Biochemist: What surface of the target does the binder cover?

Structural biologist: A helical face, mixing charged and hydrophobic side chains, on an LprI-like N-terminal domain-containing protein from an unclassified Caulobacter. The structures and the effects on binding are all computed, not measured.

Biochemist: The target sequence is: MEQVQCFAGSRVAEDARLNRVYKALMARLKPAQRLALRDEQRAWIKDRDAACLPYYDETQYGQQGKVDGEECIIDRTILRANALARIGRR

The starting nanobody is: EVQLVESGGGLVQAGGSLGLSCSASGLDVSDSINGWYRQAPGKQREFVARISVIGNTKYADTVKGRFTISRDNAKNTVYLQMNSLKPEDTAVYYCSSITWDFTTYWGQGTLVTVSS

Backbone model:
């Protein structure tokens, strides 16, 4: 079973959802709020990538680390999109 | 305030089974990454099991095939079913939840003792 390929499709789908929710929220914000959200989102992406990066170092010892890294990215991306969606409904 | 409360620990004979629960308040388990860790006397805390936001599970090699993590979103509870228990499984078991802002919350732990 190729779990890495299953996650690749999910990563693309969840990145797309995050982008949709982010753009929808940006469209509702005033200019100062848009700048703040942009900066927060850029920082969040860096923090996500840094948090998940250690899993990929484990790929030196097998496929397990790569799978864990992709799952880490997908999970955090889902959580962020959910958080932004809650803001947008208010 | 976020609170995670483990329950279900106790004394069990080798070969037996035990189910642990982690009841959450102040966060939704459906909106977090949930896991179980354990710490045996004199050892570092080690990973046992994790359930992703979308429900994918992962296990440490030492428990694979014997332990099952699950989540009941309606009850806001995460479970660890432990079968075919060995003395080496003796430890304090902690549940964890990781939220969108990278905060990790821990329970206080529940002791599992497996006698031979």
């Amino acid at each position: 079973m190729e779990q890495v390929q299953c996650f690749a499709g999910s990563r693309v789908a969840e990145d797309a959802r995050l982008n949709r929710v982010y753009k929808a929220l940006m469209a509702r914000l005033k200019p100062a709020q848009r700048l703040a959200l942009r900066d927060e989102q850029r920082a969040w992406i860096k923090d996500r990538d840094a948090a998940c990066l250690p899993y990929y170092d484990e790929t030196q010892y097998g496929q397990q680390g790569k799978v864990d890294g992709e799952e880490c990215i997908i999970d955090r991306t889902i959580l962020r999109a959910n958080a932004l969606a809650r803001i947008g409904r208010r | 305030e976020v609170q995670l409360v483990e329950s279900g620990g106790g004394l069990v004979q080798a070969g037996g089974s035990l189910g642990l629960s982690c009841s959450a308040s102040g966060l939704d388990v459906s909106d977090s990454i949930n896991g179980w860790y354990r710490q045996a006397p004199g050892k570092q805390r080690e990973f046992v099991a994790r359930i992703s936001v979308i429900g994918n599970t992962k296990y440490a090699d030492t428990v694979k095939g014997r332990f099952t993590i699950s989540r009941d979103n309606a009850k806001n509870t995460v479970y660890l079913q432990m079968n075919s228990l060995k003395p080496e499984d003796t430890a304090v078991y902690y549940c964890s939840s990781i939220t969108w802002d990278f905060t990790t919350y821990w329970g206080q732990g529940t002791l599992v003792t497996v006698s031979s």

With residues numbered sequentially along each chain, not by an antibody scheme, what does the binder change I33T do?

Structural biologist: Ile33, in CDR1, rests against target Asp75 and Leu79. Predicted affinity falls sharply, and the variant has no reliable placement. Threonine may offer too little hydrophobic surface in this setting.

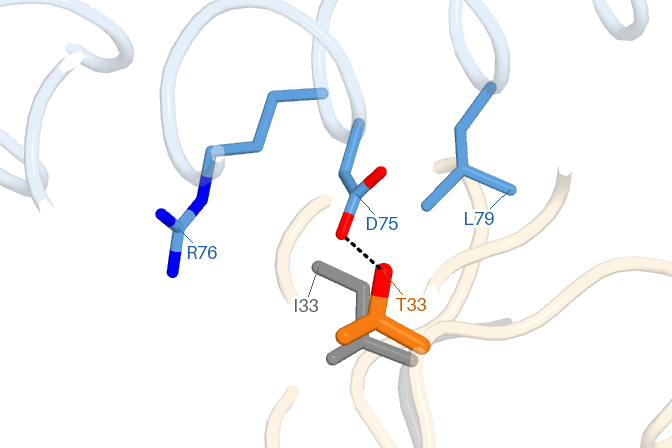
I33T beside target Asp75, Arg76 and Leu79, with the old side chain gray, the new one orange and target residues blue. Here and below, any dashes link polar atoms that lie close in one sampled model; the text counts only contacts that most of the models share.

Biochemist: What about I33D, V53H and K58R together?

Structural biologist: Besides Ile33, these replace two CDR2 residues: Val53, against target Ile78 and Leu79, and Lys58, salt-bridged to target Asp68. The modelled interaction gets much weaker, with no dependable pose. An aspartate could repel target Asp75, though no single change can be blamed.

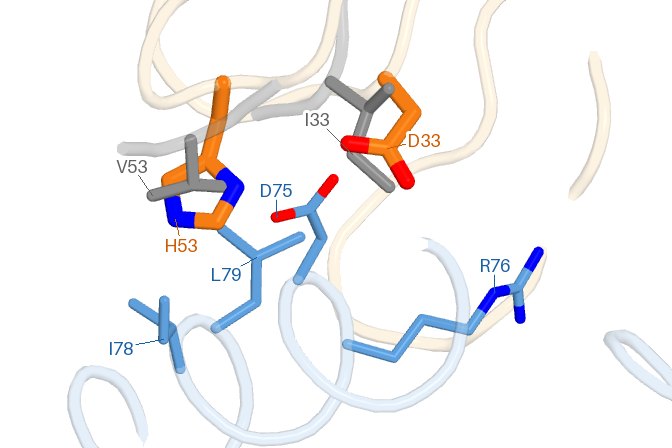
V53H and I33D with target Asp75, Arg76, Ile78 and Leu79.

Biochemist: And V53R alone?

Structural biologist: This replaces the valine touching target Ile78 and Leu79. The variant is far inferior by the score, and its position is uncertain. A long, charged side chain probably suits that hydrophobic patch poorly.

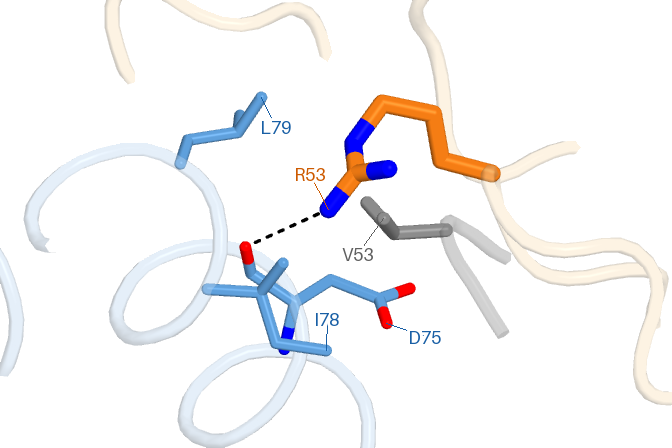
V53R with target Asp75, Ile78 and Leu79.

Biochemist: How do S32D and I33M fare?

Structural biologist: Binder Ser32 only grazes target Leu79, which Ile33 also contacts. Predicted affinity drops steeply, without a trustworthy pose. The added charge or methionine's flexibility could be responsible.

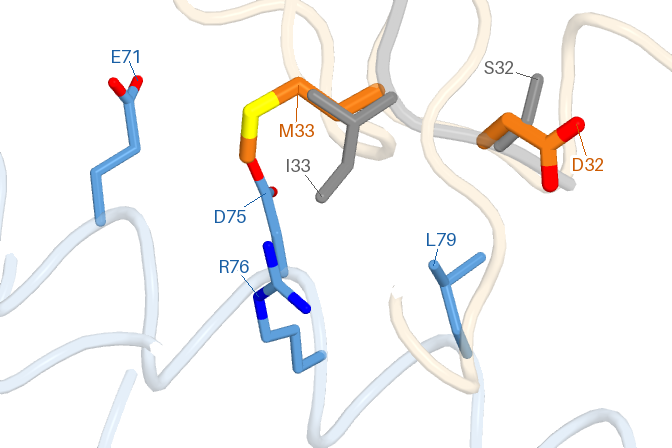
I33M and S32D, overlaid on the reference pose, with target Glu71, Asp75, Arg76 and Leu79.

Biochemist: What happens with D31N, I33S and N56Y?

Structural biologist: Alongside Ile33, these alter CDR1's Asp31, which hydrogen-bonds to target Asn82 and pairs with Arg86, and CDR2's Asn56, which brushes target Glu71. The modelled interaction gets weaker, and no clear arrangement emerges. Losing Asp31's charge is one possible cause.

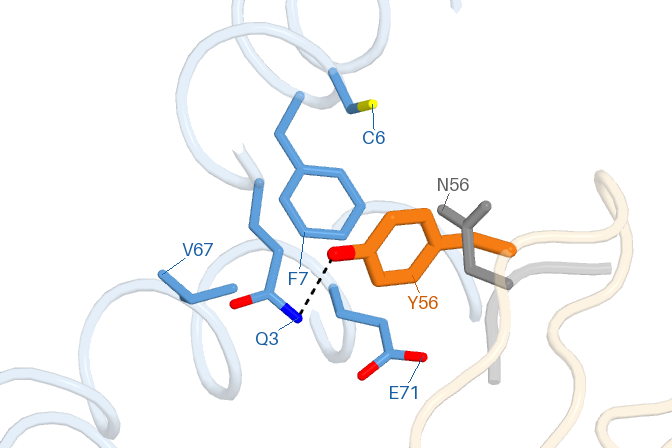
N56Y with target Gln3, Cys6, Phe7, Val67 and Glu71.

Biochemist: And F102L?

Structural biologist: Phe102, in CDR3, lies against target Trp44, Asp47, Arg48 and Arg76. Predicted affinity rises, so this variant becomes the reference, the design that changes build on and are compared with. Leucine keeps those neighbours, while binder Asp31 loses its bond to target Asn82 and binder Trp100 its packing against target Trp44. The contacts don't explain the gain.

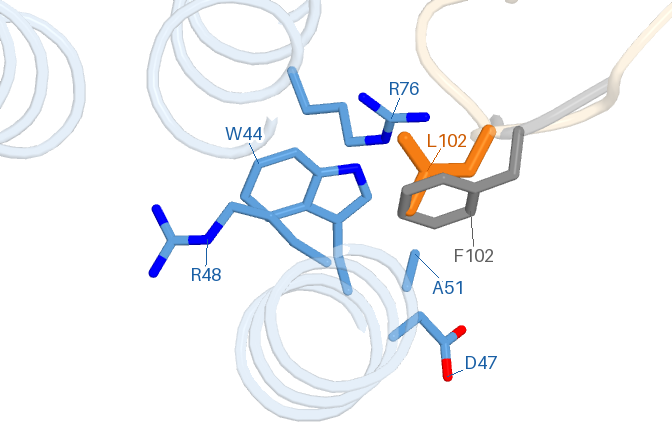
F102L with target Trp44, Asp47, Arg48, Ala51 and Arg76.

Biochemist: What do S52I, N56R and L102F do?

Structural biologist: In CDR2, Ser52 skims target Asp75 and Asn56 now has no lasting partner; Leu102 occupies the site by target Trp44. By the score this variant is far inferior, and it cannot be placed reliably. Reverting position 102 merely restores the start, so the CDR2 pair appears unfavorable in that background.

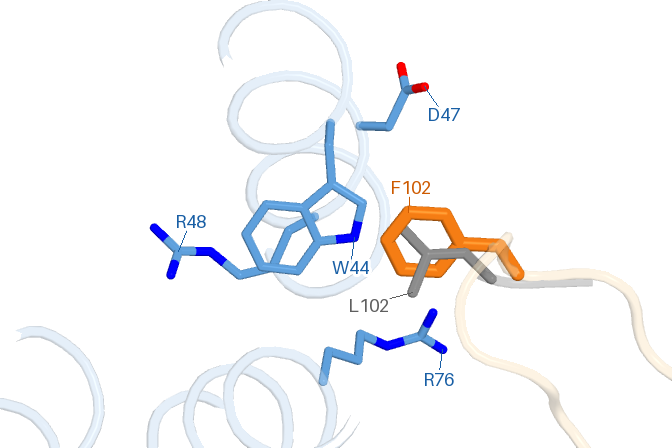
L102F with target Trp44, Asp47, Arg48 and Arg76.

Biochemist: Suppose it is I33T with N56R and L102F?

Structural biologist: Ile33 here touches target Asp75, Arg76 and Leu79; the other two positions begin as just described. The modelled interaction weakens greatly, leaving the pose unresolved. Arg56 apparently cannot rescue Thr33 in this combination.

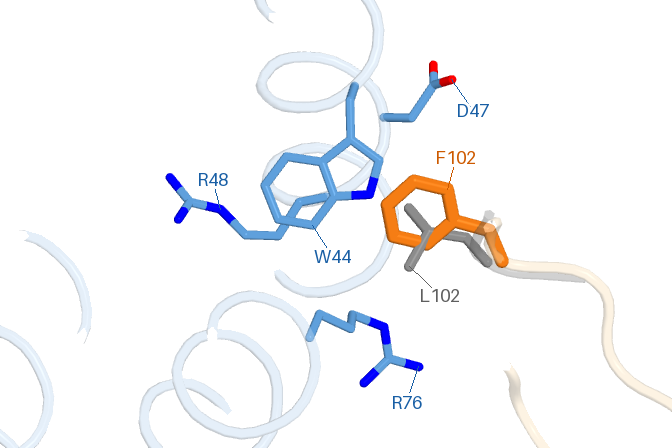
L102F, overlaid on the reference pose, with target Trp44, Asp47, Arg48 and Arg76.

Biochemist: And I33Y?

Structural biologist: Again this replaces the isoleucine against target Asp75, Arg76 and Leu79. Predicted affinity falls a long way, with no convincing placement. The aromatic ring may be too bulky there.

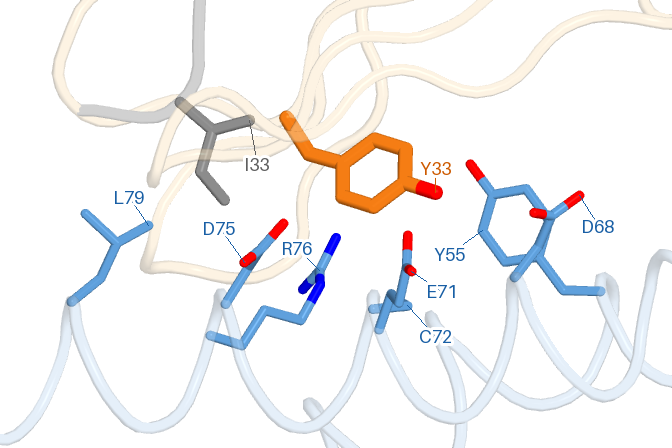
I33Y with nearby target residues, including Asp75, Arg76 and Leu79.

Biochemist: What does K58R do by itself?

Structural biologist: Lys58 forms the salt bridge to target Asp68. Predicted affinity is essentially unchanged, and the reference keeps lysine. Arginine contacts and pairs with target Glu71 instead, apparently trading one acidic partner for another.

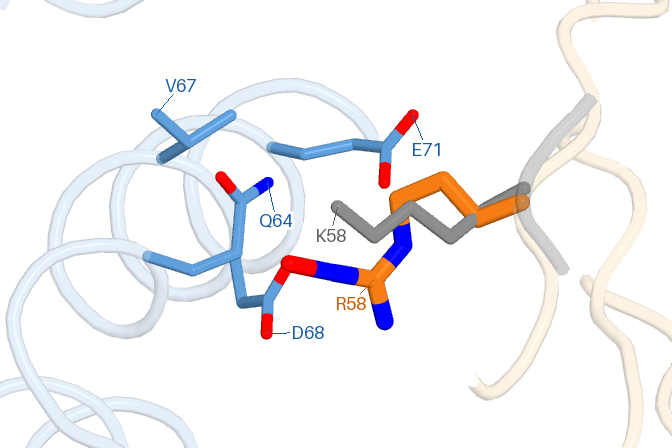
K58R with target Gln64, Val67, Asp68 and Glu71.

Biochemist: How about D31F with W100Y?

Structural biologist: Asp31 pairs with target Arg86. Trp100, in CDR3, lies against target Leu79, Arg80 and Ala83 and makes a backbone hydrogen bond with Trp44. The modelled interaction gets far weaker, and the pose is doubtful. Removing the charge, shrinking the ring, or both could account for it.

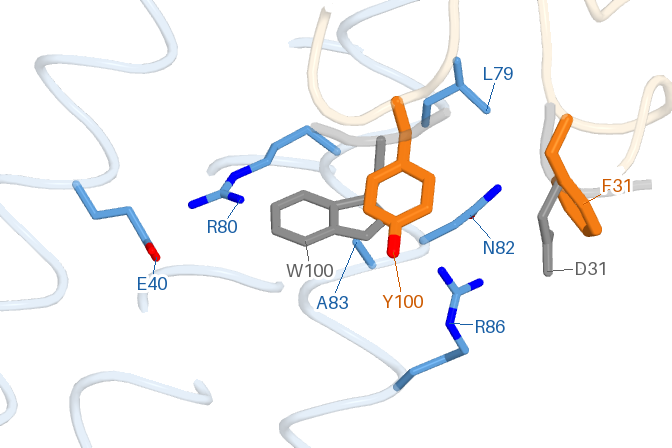
W100Y and D31F with target Glu40, Leu79, Arg80, Asn82, Ala83 and Arg86.

Biochemist: And I33T, S52I and N56R together?

Structural biologist: Ile33 contacts target Asp75, Arg76 and Leu79, Ser52 just reaches Asp75, and Asn56 lacks a steady partner. The variant is superior by the score and becomes the reference, retaining Leu102.

Thr33 hydrogen-bonds to target Asp75, Ile52 lies against Glu71 and Asp75, and Arg56 forms a salt bridge with Glu71. Binder Val53 gains a backbone hydrogen bond with target Asp75, and binder Ile98 meets target Arg76. Each change previously appeared in inferior variants, so they may depend on one another, with Ile52 perhaps replacing bulk lost at position 33. Those variants also had Phe102, which clouds the comparison.

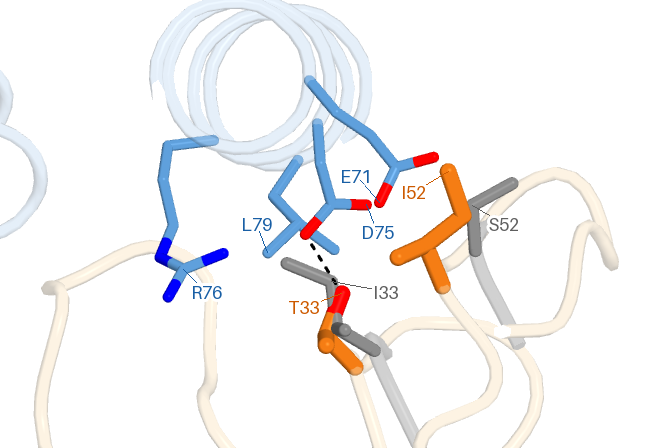
I33T and S52I with target Glu71, Asp75, Arg76 and Leu79.

Biochemist: What follows from D31N and L102F?

Structural biologist: Asp31 holds the salt bridge to target Arg86, and Leu102 touches target Trp44, Asp47, Arg48 and Arg76. Predicted affinity falls. Asn31 contacts and hydrogen-bonds to target Leu79 and Asn82, the former through the leucine's backbone, while Phe102 gains target Ala51 but leaves Trp44. Binder Asp28 takes over Arg86, and binder Thr33 and Thr99 bond to target Arg76. These additions may not make up for Asp31's charge, though neither change is isolated.

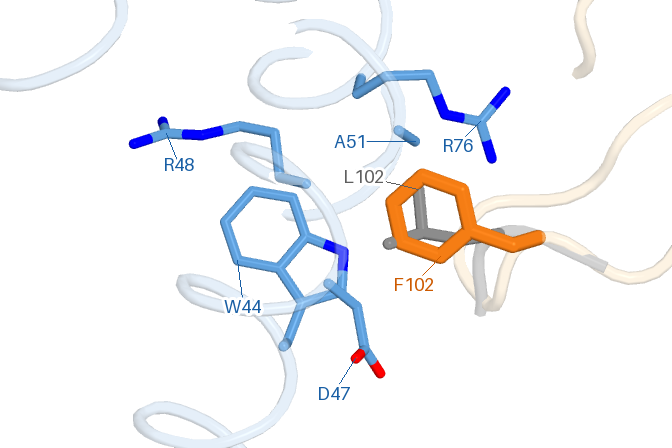
L102F with target Trp44, Asp47, Arg48, Ala51 and Arg76.

Biochemist: And R56S with L102F?

Structural biologist: Arg56 pairs with target Glu71, and Leu102 sits as before. The modelled interaction gets much stronger, making this the reference. Ser56 hydrogen-bonds to Glu71, and Phe102 keeps leucine's neighbours while adding target Ala51. Binder Ile54 reaches target Ile74. Target Arg76 loses its packing with binder Ile98 but gains hydrogen bonds to Thr33 and the Thr99 backbone. A smaller residue at 56 may let CDR2 settle closer while the ring fills its site, but the credit cannot be divided.

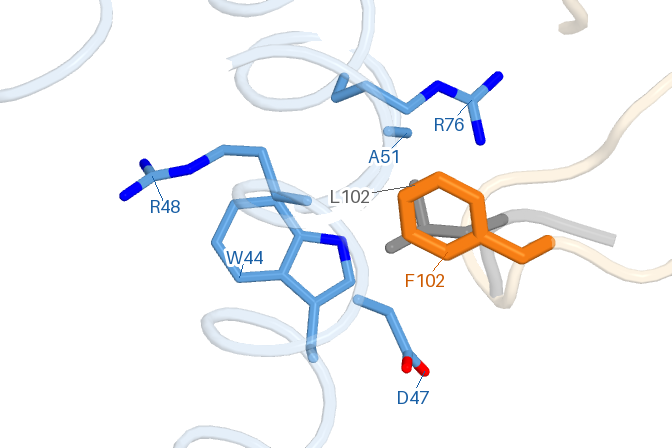
L102F among target Trp44, Asp47, Arg48, Ala51 and Arg76.

Biochemist: What about T33I and I54L?

Structural biologist: Thr33 bonds to target Asp75 and Arg76, and Ile54, in CDR2, leans on target Ile74. The result is far inferior by the score, with no secure placement. Isoleucine lacks threonine's hydroxyl and may fit poorly alongside Ile52; leucine's different branching could also matter.

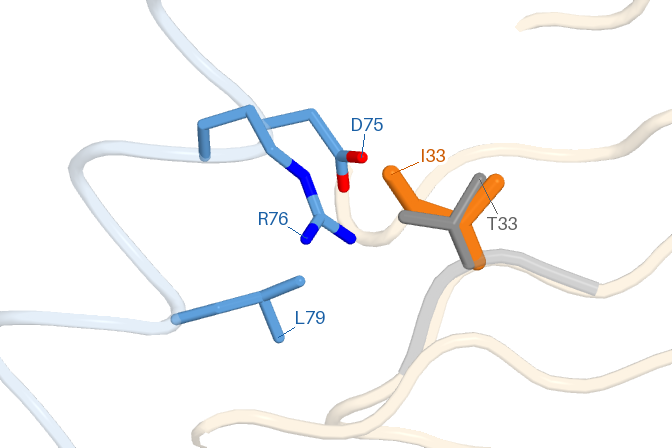
T33I, overlaid on the reference pose, with target Asp75, Arg76 and Leu79.

Biochemist: And V53P with K58S?

Structural biologist: Val53 touches target Asp75, Ile78 and Leu79 and has its backbone bond with Asp75; Lys58 contacts and pairs with target Asp68. Predicted affinity plunges, and the pose is unreliable. Proline has no backbone NH to donate and serine has no charge, so either could contribute.

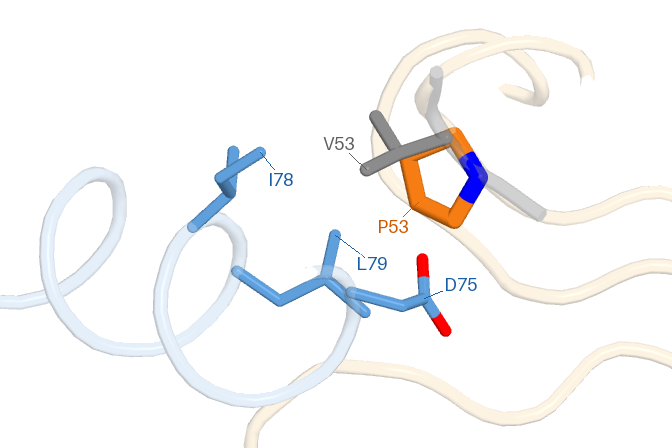
V53P, overlaid on the reference pose, with target Asp75, Ile78 and Leu79.

Biochemist: Which design comes out best overall?

Structural biologist: The one carrying I33T, S52I and N56S, with Phe102 restored. It is far superior to the start by the score, and its interface is predicted with confidence.

Its sequence is: EVQLVESGGGLVQAGGSLGLSCSASGLDVSDSTNGWYRQAPGKQREFVARIIVIGSTKYADTVKGRFTISRDNAKNTVYLQMNSLKPEDTAVYYCSSITWDFTTYWGQGTLVTVSS

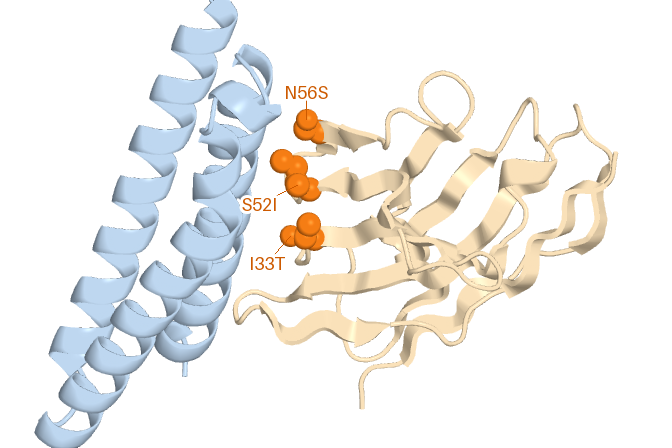
The final complex, with the target pale blue, the binder pale orange and side chains differing from the start as orange spheres.

Biochemist: So what does this target want from a binder?

Structural biologist: The predictions favor large hydrophobic side chains in CDR3: Trp100 against target Glu40, Trp44, Leu79, Arg80 and Ala83, and Phe102 between Trp44 and Arg76, although leucine does better there in the starting background. Centrally, they favor Thr33's hydroxyl for target Asp75 and Arg76, accompanied by Ile52, with branched, nonpolar Val53 and Ile54 covering target Ile78, Leu79 and Ile74. The binder backbone at 53, 98 and 99 adds hydrogen bonds to Asp75 and Arg76.

Around the edges, they favor complementary partners: Asp31 for target Arg86 and Asn82, Arg50 and the small, polar Ser56 for target Glu71, and a positive charge at 58 near target Asp68 or Glu71. They argue against arginine at 53, tyrosine at 33, and threonine at 33 without its accompanying changes. Removing the charge at 31 or 58, shrinking Trp100 and placing proline at 53 also look unfavorable, though each appears only in combination.